Q: The target is a putative nuclease from Geobacter, possibly a single domain of it: MVKRGASIVAVLLTGLCYTPTNAHVVSAAGRDFAYTSTSGGRVTRVWDGDTVVITPPWGRSFTCRLYGIDAPETPGKGVPGQPHGAAAAAKLRKLVLGRDVAVKLTGERSYKRQIGIIMLDGVDVNQEMVRRGYAWAYVRYLRRPYVSDYLGAEQKARQARRGLWRDRNPMPPWEFRRMLRKWRR

The starting minibinder is: MDENEKTVKEQIKFFLKRGENKILKKLIKHYFKQYPDSKEFKKELKKELKNTKLEKFLKELEK

Computed backbone of the complex, before any changes:
Amino acid sequence: MVKRGASIVAVLLTGLCYTPTNAHVVSAAGRDFAYTSTSGGRVTRVWDGDTVVITPPWGRSFTCRLYGIDAPETPGKGVPGQPHGAAAAAKLRKLVLGRDVAVKLTGERSYKRQIGIIMLDGVDVNQEMVRRGYAWAYVRYLRRPYVSDYLGAEQKARQARRGLWRDRNPMPPWEFRRMLRKWRR
Amino acid sequence: MDENEKTVKEQIKFFLKRGENKILKKLIKHYFKQYPDSKEFKKELKKELKNTKLEKFLKELEK
Repeated sequence: MVKRGASIVAVLLTGLCYTPTNAHVVSAAGRDFAYTSTSGGRVTRVWDGDTVVITPPWGRSFTCRLYGIDAPETPGKGVPGQPHGAAAAAKLRKLVLGRDVAVKLTGERSYKRQIGIIMLDGVDVNQEMVRRGYAWAYVRYLRRPYVSDYLGAEQKARQARRGLWRDRNPMPPWEFRRMLRKWRR
Repeated sequence: MDENEKTVKEQIKFFLKRGENKILKKLIKHYFKQYPDSKEFKKELKKELKNTKLEKFLKELEK
């Protein structure tokens, strides 16, 4: 069982507070592989830059929230979106809509959404969205072994001023959502 | 017109209608920093914020 929650992941890198006897957890590689081997399907809908619907050939469609990334918000229900939100959604559609993908499920859920990494032709699509400047690496939720790759992809996008990084001071989507929650009607 | 600039203008107009001064200050500061050469919307903001608590804030940003 992999750990949920994000804010203490960076503290765990210090190695403080482990009890060795309680750490008989299933190997992450074994768990991730098992989920990947049982999950996949056609991307039949892209809601925004970090959320898709996957329809397996045998089974119910499910909504997948792209693990470890956060795309600028799109507008909805009379509420404004963020700059680059439409572009992120369009890029994700271009990459995956109508394609058969594999999904590495993390075992975590966000409400009714499963959380996973989309794999297409050997490419981590979640990371590709970050690398191209269409999404932020969402450090709060990133874990080993993905955290360094996703942060590196973001750093490269920032250095090359790709996509949203052409903005001088882009607002993170989690900050924008916090502002909206405080305002709520 | 740049779609991203349009989106930031829509954010500002949305909160203008709702009188959210804290959020407005952040968004207007962002707009002035991101789009320094866009004069038309800045004139519009001066007009709309005249005689409001944000008039002085807007003048400070243009220095």

How does it sit?

A: The structures here are computed, and each verdict on binding is a prediction from a modelled interface, not a measurement. The binder's first helix lies along the target loop from Val79 to His84, with Phe14, Phe15 and Arg18 reaching target Trp183. Its second helix faces target Met179, Glu175 and Asn169, and Gln34, in the following loop, meets target Asp167 and Arg168. This design is the parent sequence until a mutant improves on it.

Q: Is the glutamine 34 to alanine mutant predicted to retain less affinity than the parent sequence?

A: Yes, far less. Binder Gln34 rests against target Asp167 and hydrogen-bonds to the backbone of Arg168, whereas the mutant has no reliable placement. Alanine lacks both the reach and the amide, so this edge of the interface probably loses an anchor.

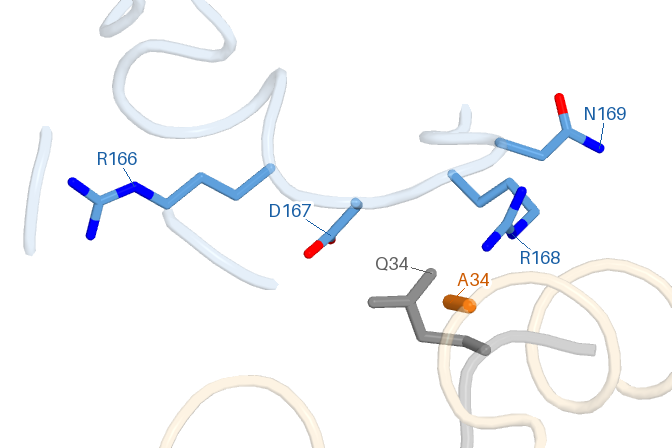
Glutamine 34 to alanine near target Asp167, Arg168 and Asn169, with the old side chain gray, the new one orange and target residues blue. Here and below, any dashes link polar atoms that lie close in one sampled model; the text counts only contacts that most of the models share.

Q: True or false: phenylalanine 14 to tryptophan strengthens predicted binding.

A: False; it is essentially unchanged. Tryptophan keeps phenylalanine's contacts with target Val79, Pro80 and Trp183, adds Leu180, and hydrogen-bonds to the Gly78 backbone. Meanwhile binder His30 loses its hydrogen bond to the backbone of target Asn169, which may offset the gain. Phe14 stays.

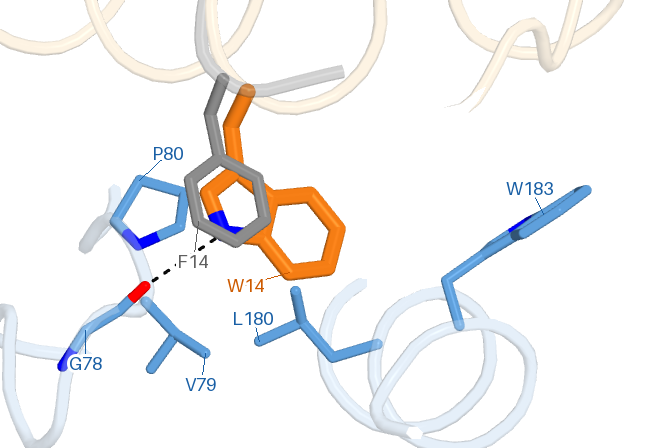
Phenylalanine 14 to tryptophan among target Gly78, Val79, Pro80, Leu180 and Trp183.

Q: Would the binder be expected to bind better or worse after threonine 7 to tryptophan?

A: Worse, apparently. Binder Thr7 sits against target Gln82 and Pro83, and with tryptophan the model cannot settle on a pose. The large ring system is probably too bulky where the helix runs close to this loop.

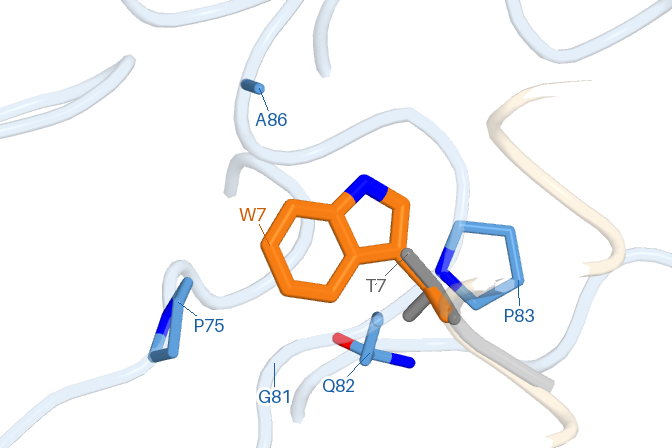
Threonine 7 to tryptophan beside target Gly81, Gln82 and Pro83.

Q: Tighter or looser predicted binding after lysine 26 to asparagine?

A: Looser. Binder Lys26 forms a salt bridge with target Glu175. Asparagine is shorter and neutral, so it cannot supply that pairing, though the mutant's placement is too uncertain to show what it does instead.

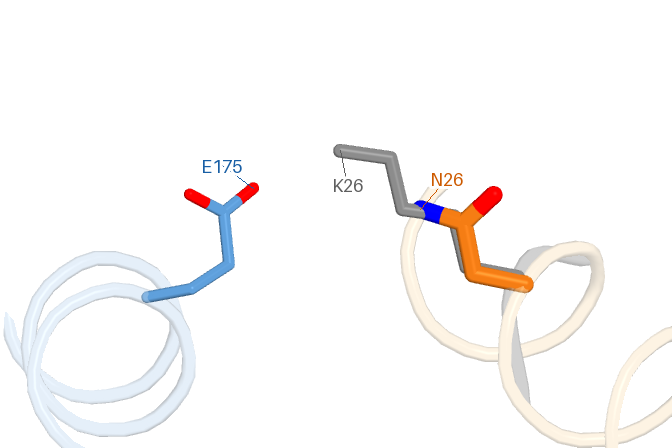
Lysine 26 to asparagine near target Glu175, with the mutant laid onto the parent's pose.

Q: Going by the predictions, can I order arginine 18 to methionine without worrying about losing binding?

A: No, binding likely drops. Binder Arg18 lies against target Trp183, and the mutant yields no dependable pose. Arginine's flat, positively charged tip suits an aromatic ring, and methionine's greasy chain may be a poor substitute.

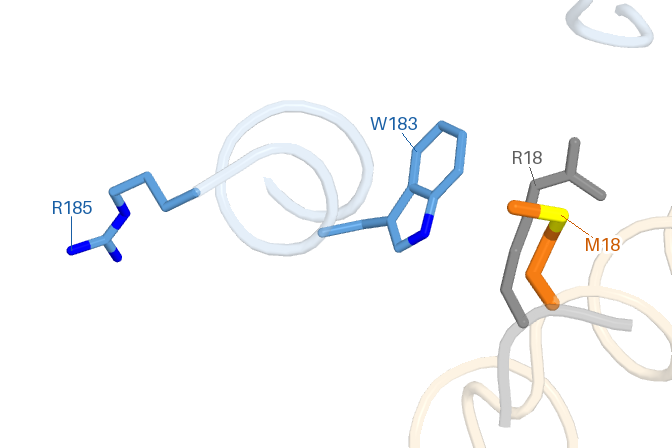
Arginine 18 to methionine near target Trp183 and Arg185.

Q: Does lysine 26 to histidine bring about stronger predicted binding than the parent sequence has?

A: No, it weakens. The parent's salt bridge to target Glu175 again gives way to an uncertain placement. Histidine, like asparagine, is shorter than lysine, and it is mostly uncharged, so reach, charge or both seem to matter here.

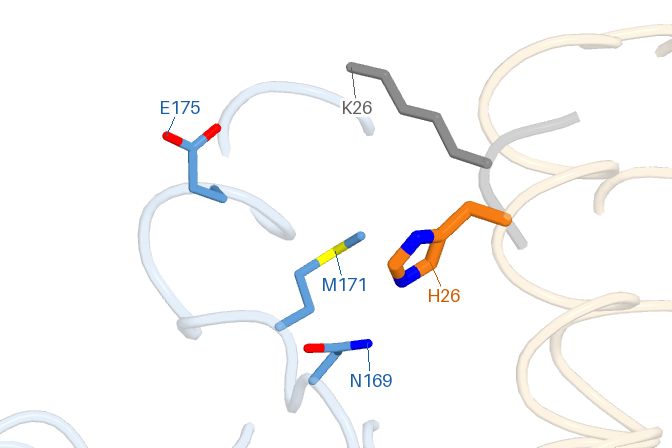
Lysine 26 to histidine near target Asn169, Met171 and Glu175.

Q: Is the asparagine 4 to aspartate mutant expected to hold less affinity than its parent?

A: No, much more, and it becomes the parent sequence. Like asparagine, aspartate touches target Pro83 and His84 and hydrogen-bonds to both the backbone and side chain of His84. A charged acceptor may strengthen those bonds, and binder His30 now also nestles against target Asn169 and Met171.

The contacts explain this only partly. Binder Asp4 lies near the like-charged target Asp167, while binder Lys26 loses its salt bridge and approaches target Lys182. That bridge is evidently not indispensable.

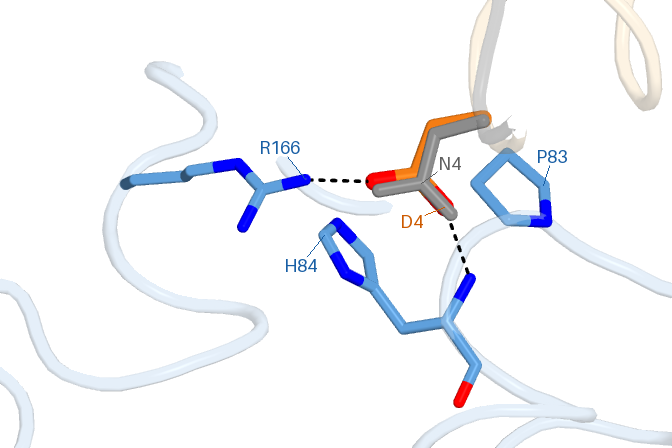
Asparagine 4 to aspartate near target Pro83, His84 and Arg166.

Q: True or false: leucine 27 to aspartate improves modelled binding.

A: False; it gets much weaker. Binder Leu27 makes a hydrophobic contact with target Met179, and the mutant cannot be placed with confidence. Putting a short, charged side chain against a nonpolar surface probably costs it water without offering a partner.

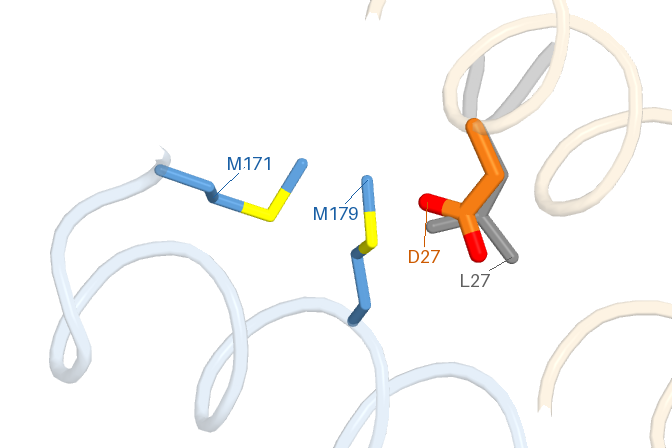
Leucine 27 to aspartate near target Met171 and Met179, with the mutant laid onto the parent's pose.

Q: Should the binder bind better or worse in the model after arginine 18 to lysine?

A: Far worse. Where arginine leans on target Trp183, lysine leaves the complex without a trustworthy pose. Since lysine keeps the positive charge, charge alone seems insufficient. Taken with methionine, this points to arginine's flat guanidinium group.

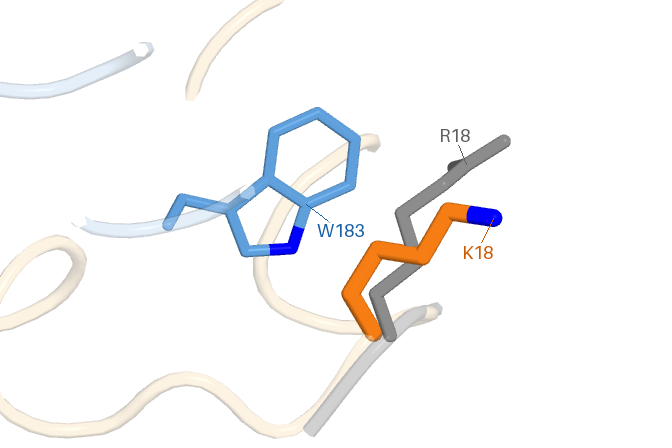
Lysine replacing arginine 18 beside target Trp183.

Q: Is predicted binding tighter or looser after histidine 30 to threonine?

A: Much looser. Binder His30 hydrogen-bonds to the backbone of target Asn169 and fits against Asn169 and Met171. No convincing pose emerges with threonine, which is probably too short to do either job.

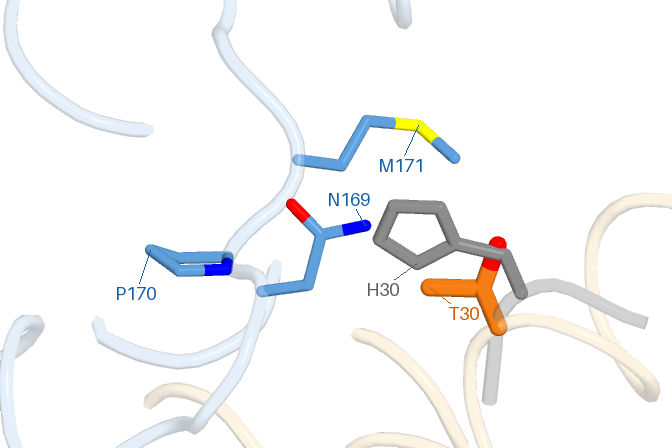
Histidine 30 to threonine near target Asn169, Pro170 and Met171, with the mutant laid onto the parent's pose.

Q: Can I order leucine 27 to phenylalanine and expect to keep binding?

A: No, predicted binding falls sharply. Phenylalanine keeps leucine's contact with target Met179 and adds Met171 and Phe176, and binder Lys26 is no longer near target Lys182. These apparently favorable changes do not explain the drop. The rigid ring may simply fit badly.

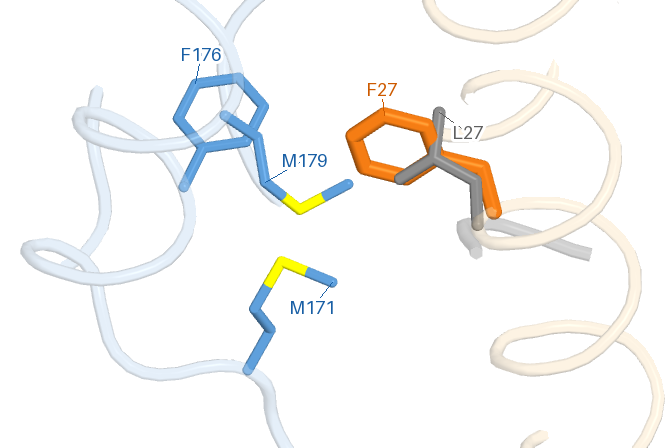
Leucine 27 to phenylalanine among target Met171, Phe176 and Met179.

Q: Does lysine 33 to asparagine give stronger computed binding than the parent sequence?

A: Yes, and the mutation is carried forward. Either side chain, in the loop after the binder's second helix, only grazes target Arg168, so the contacts offer no clear reason. Removing a positive charge near that arginine may ease repulsion.

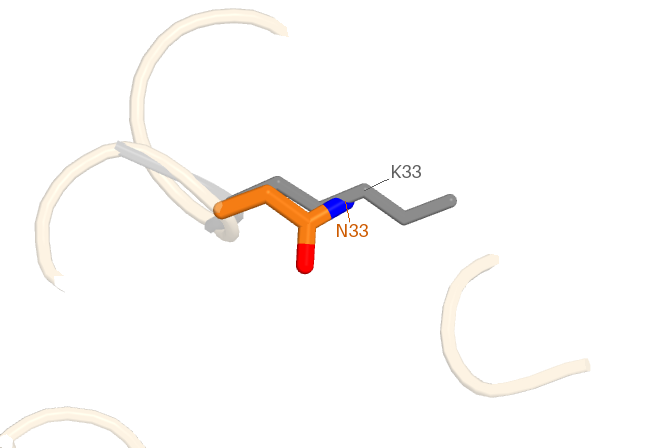
Lysine 33 to asparagine, with no target residue close enough to be drawn.

Q: Does the threonine 7 to alanine mutant retain less predicted affinity than its parent?

A: No, it holds more, so alanine joins the parent sequence. It still touches target Gln82 and Pro83, but contacts shift elsewhere. Binder Phe14 gains target Leu180, binder Phe15 gains target Met179, and binder Glu20 forms a salt bridge with target Lys182. Binder Gln34 gives up its hydrogen bond to target Arg168 and a contact with Asn169. A small, helix-friendly residue may let the first helix seat more snugly.

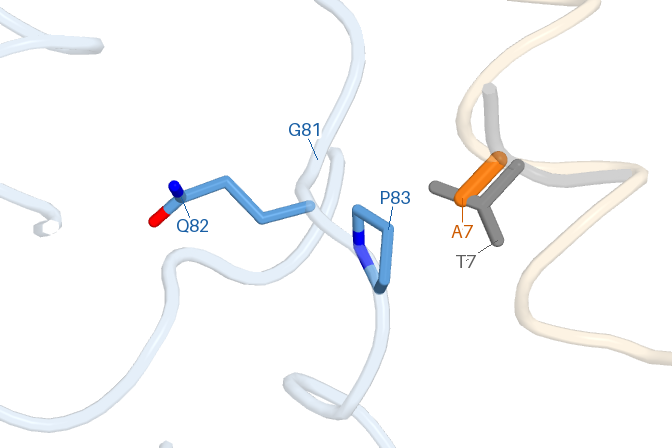
Threonine 7 to alanine beside target Gly81, Gln82 and Pro83.

Q: True or false: alanine 7 to valine strengthens binding in the model.

A: False; predicted binding gets weaker. Valine also touches target Gln82 and Pro83, but it largely reverses the shift. Binder Gln34 recovers those contacts, while binder Phe14 loses target Leu180 and binder Phe15 loses target Met179 and Leu180. Valine is branched like threonine, and together with tryptophan they suggest little room here. Ala7 stays.

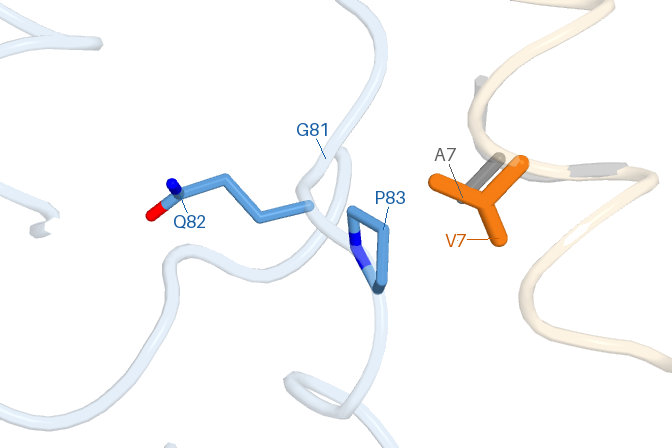
Alanine 7 to valine beside target Gly81, Gln82 and Pro83.

Q: Is the binder predicted to bind better or worse after tyrosine 31 to tryptophan?

A: Worse. Tyr31, on the binder's second helix, spans target Pro83 and Met171, and tryptophan touches the same residues. The contacts do not account for the loss, although the larger ring may fit that space less well.

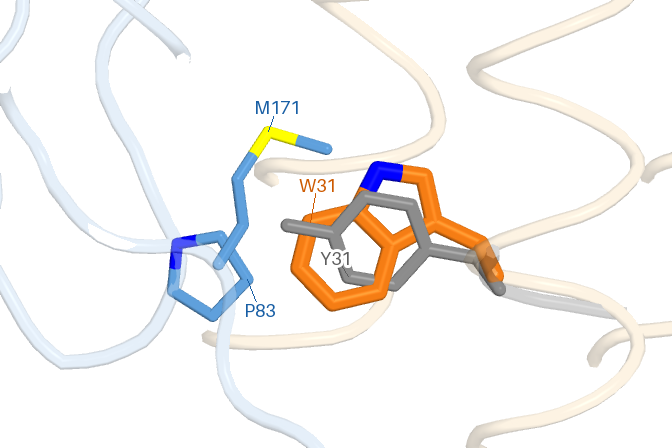
Tyrosine 31 to tryptophan near target Pro83 and Met171.

Q: With Asn33 and Ala7 now in the binder, is modelled binding tighter or looser after leucine 27 to phenylalanine?

A: Much looser again. The ring once more extends from target Met179 to Met171 and Phe176, and binder Glu3 picks up target Ala86. This time binder Phe15, Ile23 and Lys26 all lose touch with Met179, suggesting that the ring crowds its neighbors off that methionine.

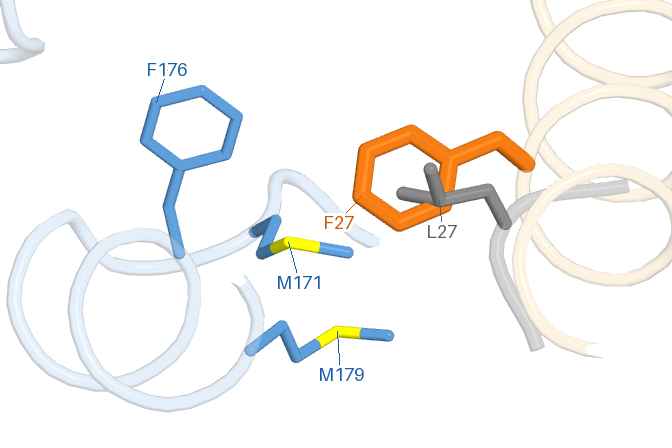
Leucine 27 to phenylalanine in the updated parent, among target Met171, Phe176 and Met179.

Q: On these predictions, can I order tyrosine 31 to methionine without risking binding?

A: No, binding likely drops a long way. Tyrosine reaches target Pro83 and Met171, but methionine makes no lasting contact. Binder Lys26 and Leu27 also lose target Met179, and binder Gln34 loses a hydrogen bond to the backbone of target Asn169. Considering tryptophan too, a ring of tyrosine's size seems to steady this side of the interface.

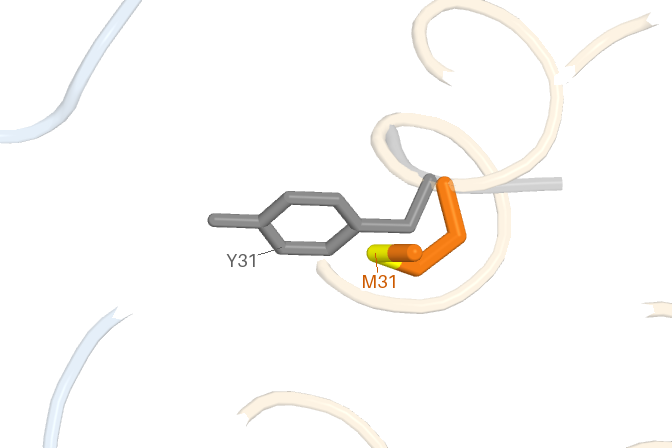
Tyrosine 31 to methionine, with the old binder laid onto the new pose and no target residue near enough to be drawn.

Q: Does arginine 18 to tyrosine lead to stronger predicted binding than the parent sequence?

A: No, it weakens greatly. Arginine lies against target Trp183, whereas the tyrosine mutant has no well-defined pose. An aromatic ring fails to replace it, as do methionine and lysine, so arginine's combination of length, flatness and charge may be what counts.

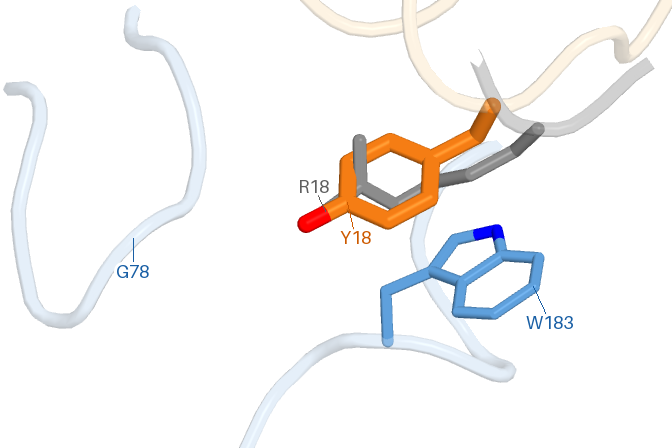
Arginine 18 to tyrosine near target Gly78 and Trp183, with the mutant laid onto the parent's pose.

Q: Which design comes out best overall?

A: The one combining asparagine 4 to aspartate, lysine 33 to asparagine and threonine 7 to alanine. It has a confidently modelled interface and is predicted to bind far better than the start. Its sequence is: MDEDEKAVKEQIKFFLKRGENKILKKLIKHYFNQYPDSKEFKKELKKELKNTKLEKFLKELEK

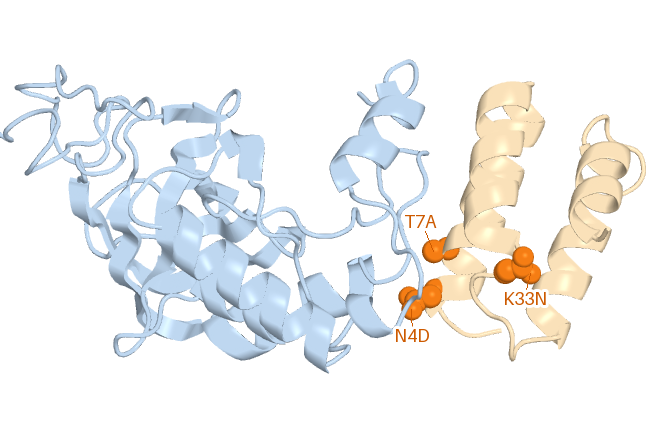
The whole final complex, with the target pale blue, the binder pale orange and the side chains that differ from the start as orange spheres.

Q: What does this target want from a binder?

A: Along the target loop from Val79 to His84, the predictions favor aspartate at binder position 4, hydrogen-bonding to His84, and a small alanine at 7. Binder Val8 and Gln11 also line this loop, though neither is varied here.

Around target Met179, Leu180 and Trp183, the favored design brings hydrophobic contact from binder Phe14, Phe15, Ile23 and Leu27. Position 14 tolerates tryptophan, while 18 prefers arginine against Trp183. At the rim, binder Glu20 pairs with target Lys182, and binder Lys26 again pairs with target Glu175.

Toward target Asp167, Asn169 and Met171, the predictions favor histidine at binder position 30 and glutamine at 34, both long enough to hydrogen-bond to the target backbone. They also favor tyrosine at 31, bridging to target Pro83, and neutral asparagine over lysine at 33.

They disfavor bulk or branching at 7, aspartate or phenylalanine at 27, shorter side chains at 26, 30 and 34, and every replacement tried at 18 and 31. A side chain that touches more of this target is not necessarily better, especially if its neighbors lose their contacts.